A binder to this GyrI-like domain-containing protein from Bacillota faced a chemically mixed surface, where strands, loops and a helix placed hydrophobic side chains beside charged ones. Covering the former sheds water favorably, whereas burying the latter is costly unless they find polar partners. All structures and binding effects described here were predicted by computation, and none was measured.

Target sequence: MYFETIPAENCVEILHIGAYDDEPISFQKMDLFAKETNVKRSKNYHREIYLNNENRVSKDKLKTILYYPIE

Starting binder, a 124-residue nanobody: QVQLVESGGGSVQAGGSLRLSCAASGSISDDYVMAWFRQAPGKGREGVAVIIGNTRYADAVKGRFTISQDNAKNTLYLQMNSLKPEDTAMYYCAANPEGVILHPPDYYPAMDYWGQGTQVTVSS

A model of the two together, with the target as the first chain:
Amino acid sequence: MYFETIPAENCVEILHIGAYDDEPISFQKMDLFAKETNVKRSKNYHREIYLNNENRVSKDKLKTILYYPIE
Amino acid sequence: QVQLVESGGGSVQAGGSLRLSCAASGSISDDYVMAWFRQAPGKGREGVAVIIGNTRYADAVKGRFTISQDNAKNTLYLQMNSLKPEDTAMYYCAANPEGVILHPPDYYPAMDYWGQGTQVTVSS
């Protein structure tokens, strides 16, 4: 297994634990955090890194890194 | 509220090994972001290793240091092998219970909890 590198661009990042359909909850946490730390999201897209596989774990144990760039 | 206490620091000759521990006063879980930082005298604090789902390392320590977490013991570890004099620093454990962080590590104020630090000194 390789270690993934830290993203090169400035970003807000969260570990999402749970079903993919619950990702909006994590985005709300990211947006609140960005507001509290006075950083501004720079793009409308986000990226995901899947750390495990729904074929191997239950939905409540899925782990996904979500991140979006900031200015 | 989480309190973090580091231990395991000390003096060692170059090429040696140390294992740092960070005991948490409350339960930690897989959704915490846990990290080790270090600060050498007269320098800024820098990220060393982080767990956010997976492990990530600063280039200077990659292949020599291993971060790990034992949630049953509420403890974060840093195994440091092949130590060099430039690894001499105060090492800090840090945590963010919300699982949210900023990158790059110079967005330092994003970590909610910090330990007091443990000194690592590597002599040639």
């Amino acid at each position: 297994m390789y270690f993934e590198t830290i993203p090169a661009e400035n970003c807000v990042e969260i570990l999402h634990i749970g079903a993919y359909d619950d990702e909006p909850i994590s985005f709300q946490k990211m947006d609140l955090f960005a507001k509290e730390t006075n950083v501004k999201r720079s793009k409308n897209y986000h990226r995901e890194i899947y750390l495990n596989n729904e074929n191997r774990v239950s939905k409540d144990k899925l782990k996904t890194i979500l991140y979006y760039p900031i200015e | 509220q989480v309190q973090l206490v580091e231990s395991g620091g000390g003096s060692v000759q170059a090429g040696g090994s140390l294992r740092l521990s960070c005991a948490a006063s409350g339960s930690i879980s897989d959704d915490y972001v846990m990290a080790w930082f270090r600060q050498a005298p007269g320098k800024g604090r820098e990220g060393v290793a982080v767990i956010i789902g997976n492990t990530r390392y600063a280039d200077a320590v990659k292949g020599r240091f291993t971060i790990s977490q034992d949630n049953a013991k509420n403890t974060l570890y840093l195994q440091m092998n092949s130590l060099k004099p430039e690894d001499t620093a105060m090492y800090y454990c840090a945590a963010n219970p919300e699982g949210v962080i900023l990158h790059p590590p110079d967005y330092y104020p994003a970590m909610d909890y910090w330990g007091q630090g443990t000194q690592v000194t590597v002599s040639s």

Residues are numbered sequentially along each chain, without an antibody numbering scheme. Each mutant was compared with the parent, the highest-ranked design at that point.

## I101Q in CDR3

I101Q was predicted to bind better. Glutamine kept the isoleucine's backbone hydrogen bond to target E13 and added packing and another hydrogen bond there, while binder E98 gained a salt bridge with target K29. An amide probably suited this acidic neighbor better than a hydrocarbon did. The mutant became the parent.

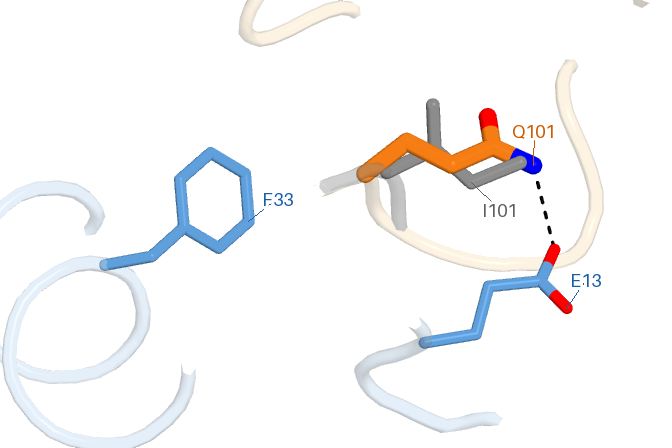
I101Q near target E13 and F33, with the old side chain gray, the new one orange and target residues blue. In every panel, a dashed line is a polar contact in that particular model; the discussion ignores those that don't recur across predictions.

## G53H in CDR2

G53H ranked far lower and gave no reliable binding pose. The glycine had only grazed target L15 and L51, so an imidazole ring may have lacked room there.

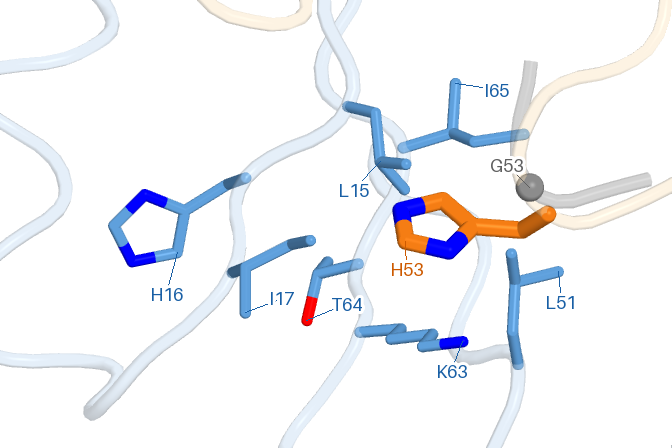
G53H overlaid on the parent's pose, near target L15, L51 and K63.

## V100L in CDR3

V100L was expected to enhance affinity greatly. Like valine, leucine rested against target I14, M30 and F33, and its longer side chain probably filled this hydrophobic patch between strand and helix more completely. Binder L102 gained contact with target V12, and binder I52 exchanged target I14 for I65. The change was carried forward.

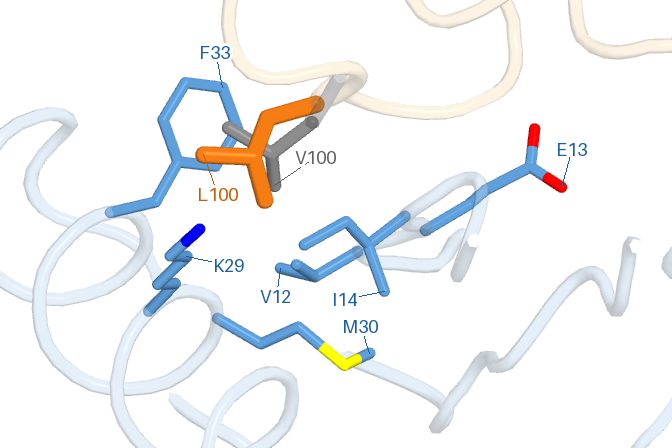
V100L among target I14, M30 and F33.

## D31Y in CDR1

With D31Y, predicted binding was much weaker. The aspartate had lain against target I17, but the mutant could not be docked with confidence. The ring may have been too bulky, or the negative charge may have mattered.

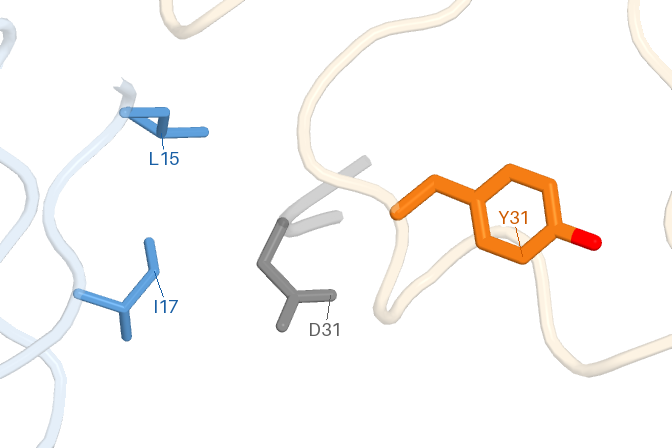
D31Y overlaid on the parent's pose, beside target L15 and I17.

## R56K and D59F in CDR2

R56K with D59F was predicted to be severely damaging, leaving the pose uncertain. Binder R56 had formed a salt bridge with target E13, whereas D59 had no stable contact. Lysine retains the charge but lacks arginine's reach and broad hydrogen-bonding group, a possible explanation that could not be separated from the phenylalanine's effect.

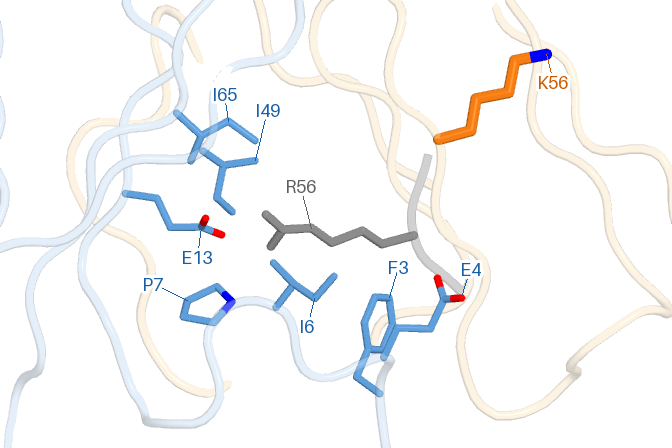
R56K overlaid on the parent's pose, near target I6 and E13.

## N54S and R56Y in CDR2

The mutant combining N54S and R56Y ranked far below the parent and had no dependable pose. Binder N54 had merely brushed target L51, while tyrosine at 56 could not reproduce the salt bridge with target E13. Suspicion again fell on losing the arginine, although its replacement was not tested alone.

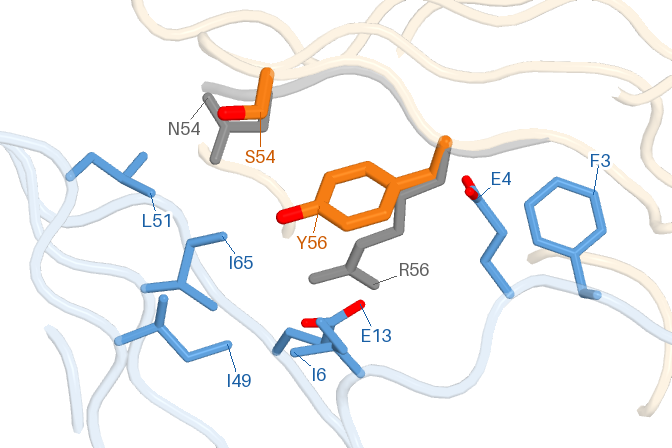
N54S and R56Y overlaid on the parent's pose, near target E13 and L51.

## L100G in CDR3

L100G was predicted to bind much worse, and no convincing complex emerged. Glycine removed the side chain that had covered target I14, M30 and F33, and probably loosened the loop. The order of leucine, then valine, then glycine suggested that filling this patch mattered.

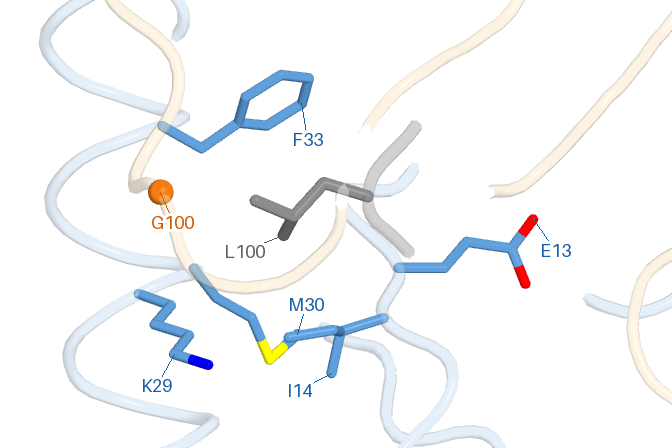
L100G overlaid on the parent's pose, facing target I14, M30 and F33.

## I52K in CDR2

I52K was expected to reduce affinity sharply. The isoleucine had packed against target E13 and I65, whereas the mutant had no trustworthy pose. Despite the nearby glutamate, lysine presumably paid too much to bury its charge in largely nonpolar surroundings.

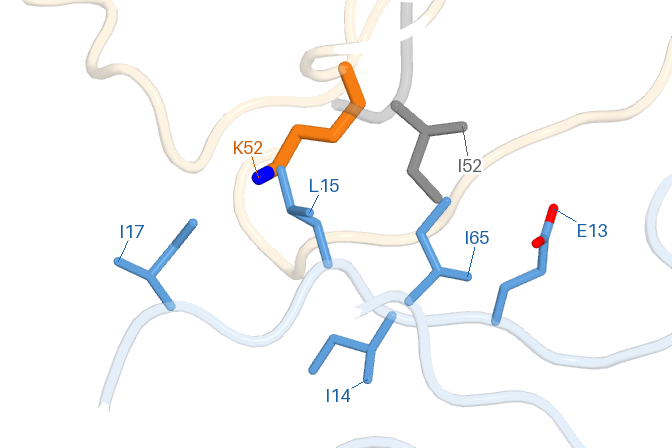
I52K overlaid on the parent's pose, near target E13, L15 and I65.

## G99W in CDR3

G99W ranked lower than the parent. Tryptophan preserved the backbone hydrogen bond to target L15, packed on F3, E13 and L15, and hydrogen-bonded to E13, as binder H103 now did too. However, binder D30 lost its salt bridge to target K63, I52 its packing on E13, and H103 its bond to the P7 backbone. The large ring apparently made its contacts at the expense of others.

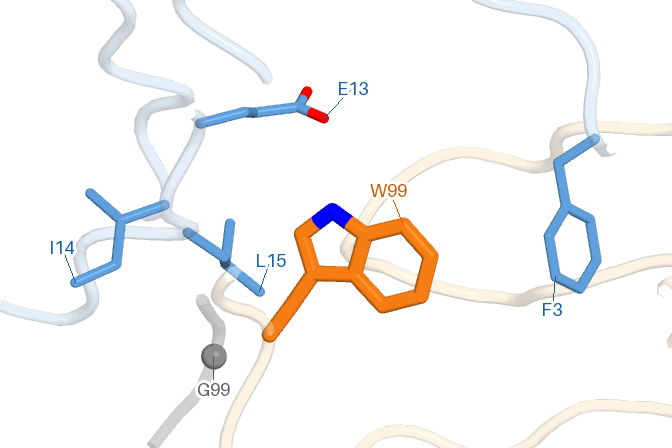
G99W beside target F3, E13 and L15.

## Y57R in CDR2

Predicted binding fell steeply with Y57R, and the pose became unreliable. The tyrosine had no persistent target contact, so the contacts did not explain the result. It may have supported the nanobody's own structure.

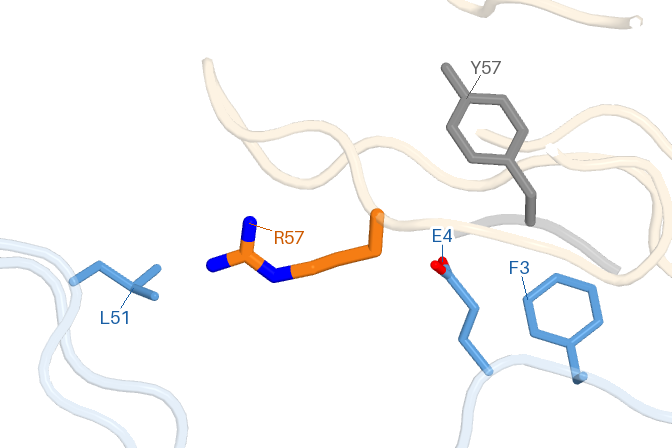
Y57R overlaid on the parent's pose, near target F3, E4 and L51.

## D59Q in CDR2

D59Q was predicted to be tolerated, ranking about level with the parent. Neither side chain engaged the target steadily, suggesting that the negative charge was dispensable here. The parent was retained.

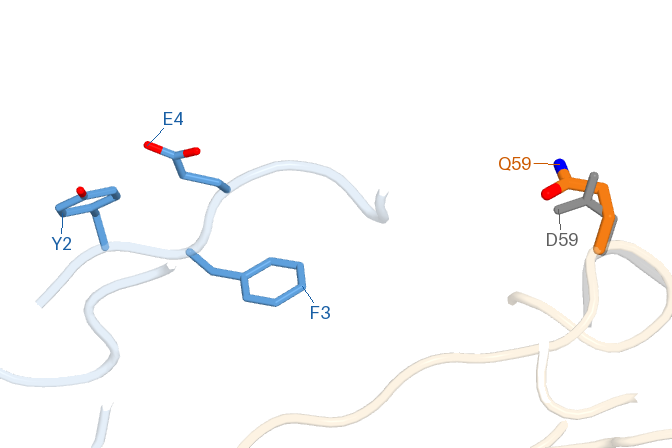
D59Q near target Y2, F3 and E4.

## D59G in CDR2

D59G left predicted binding essentially unchanged. Glycine formed a backbone hydrogen bond with target Y2 that aspartate had lacked, but its greater flexibility may have offset any benefit. The change was not kept.

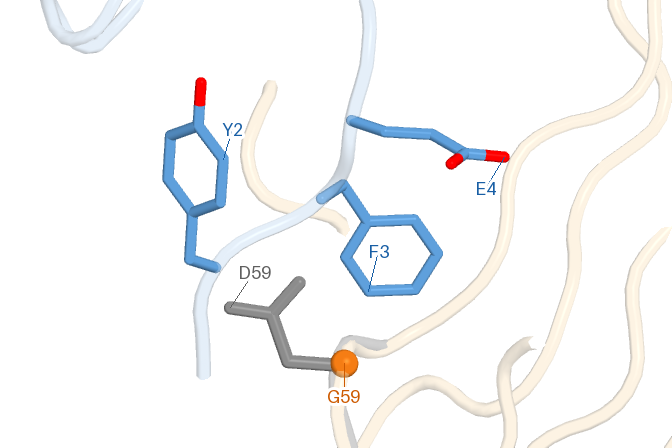
D59G near target Y2, F3 and E4.

## P105R in CDR3

P105R was predicted to bind far worse and could not be placed confidently. The proline had made no lasting target contact. Because proline restricts the backbone, it may instead have shaped the loop that presented the neighboring binder residues.

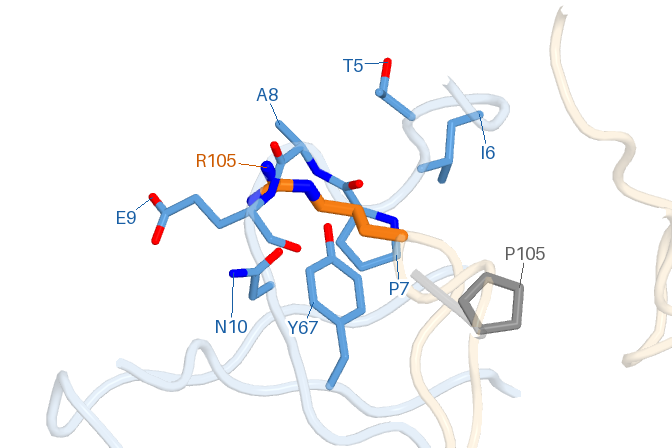
P105R overlaid on the parent's pose, near target P7, E9 and N10.

## D31E in CDR1 and D106Q in CDR3

Together, D31E and D106Q were predicted to be advantageous. Glutamate at 31 packed against target I17 as aspartate had, and position 106 remained without a stable contact. The contacts thus offered no explanation, and neither change could be credited alone. Both passed into the new parent.

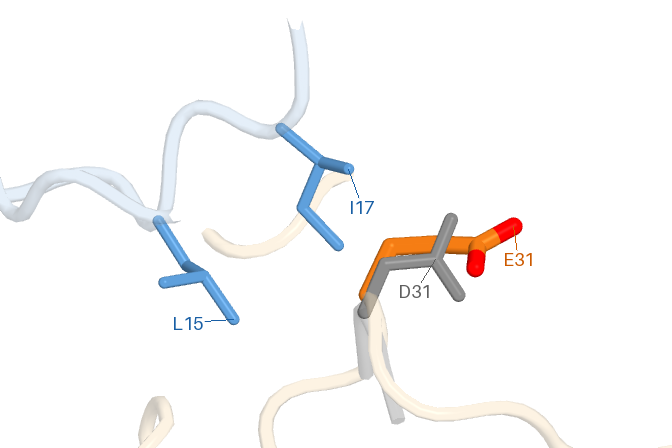
D31E beside target L15 and I17.

## Q101I in CDR3

Q101I, which restored the starting residue, ranked much lower. The backbone bond to target E13 survived, but the additional hydrogen bond disappeared, as did that from binder H103 to the target P7 backbone. New contacts, from binder I52 to target I14 and L15 and from the binder Y57 backbone to target E4, evidently did not compensate. This reinforced the case for an amide beside E13.

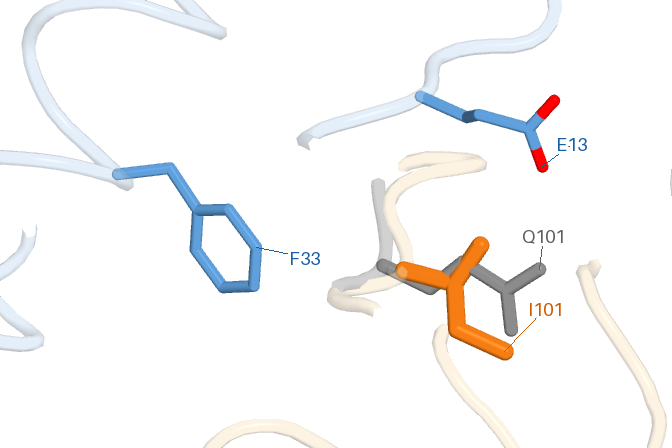
Q101I near target E13 and F33.

## H103Y in CDR3

For H103Y, predicted binding was far weaker. Tyrosine kept the backbone hydrogen bond and packing with target C11, but lost histidine's hydrogen bond to the P7 backbone and its packing on P7 and E13. The smaller ring, with its nitrogen donors, seemed better matched to this spot.

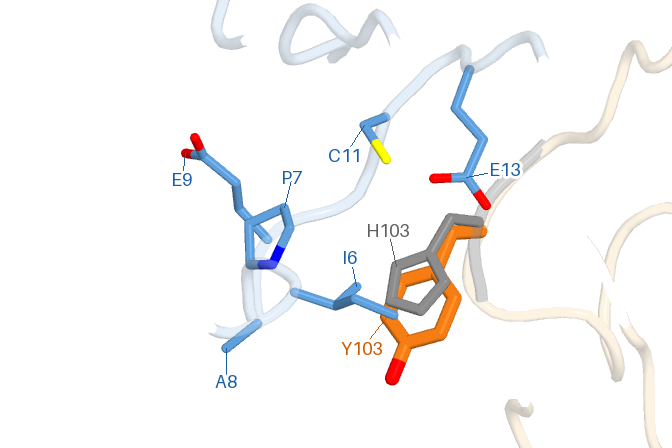
H103Y among target P7, C11 and E13.

## P97K in CDR3

P97K was expected to reduce affinity greatly and yielded no credible pose. The proline had no steady contact with the target, so any effect was probably indirect, perhaps through the shape of the base of CDR3.

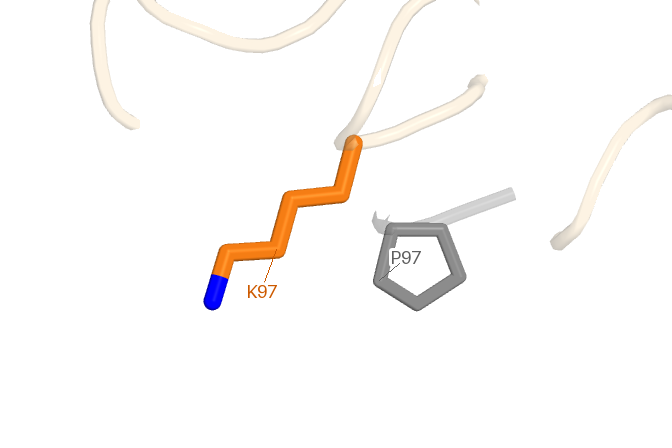
P97K, with no target residue close enough to be drawn.

## P104R in CDR3

P104R was predicted to be highly damaging, with the binding mode unresolved. The proline had rested on target N10. A long, flexible, charged side chain may have disrupted both that fit and the turn of the loop.

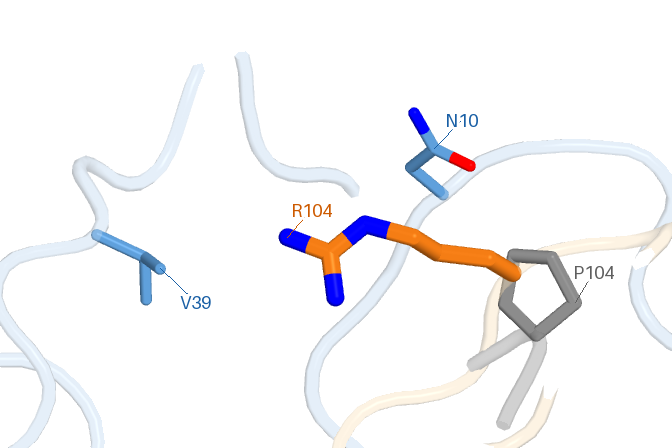
P104R near target N10 and V39.

## What the predictions favored

The best design carried D31E, V100L, I101Q and D106Q. It ranked far above the starting nanobody, and its interface was predicted with confidence.

Final sequence: QVQLVESGGGSVQAGGSLRLSCAASGSISDEYVMAWFRQAPGKGREGVAVIIGNTRYADAVKGRFTISQDNAKNTLYLQMNSLKPEDTAMYYCAANPEGLQLHPPQYYPAMDYWGQGTQVTVSS

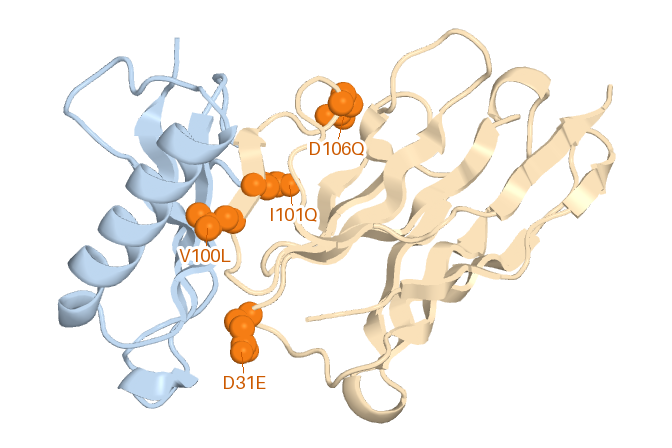
The final complex, with the target pale blue, the binder pale orange and the side chains that differ from the start as orange spheres.

The predictions favored a CDR3 that paired with the target strand, through backbone bonds from binder G99, Q101 and H103 to target L15, E13 and C11. Along it, hydrophobic and polar side chains alternated. Leucine at 100 covered target I14, M30 and F33, glutamine at 101 bonded to E13, L102 packed on V12, F33, T37 and V39, and histidine at 103 reached the P7 backbone.

Around this core, the favored design kept a nonpolar I52 against target I65, an acidic residue at 31 beside I17, and P104 and Y108 against N10. Binder D30, R56 and E98 formed salt bridges with target K63, E13 and K29, respectively, although none was tested in isolation.

The predictions argued against large rings at binder positions 31, 53 and 99, a positive charge at 52, glycine at 100, isoleucine at 101 and tyrosine at 103. Position 59 accepted glutamine or glycine, but a lack of contacts did not guarantee such freedom: binder Y57, P97 and P105, like P104, were better retained than replaced with the long basic residues tried.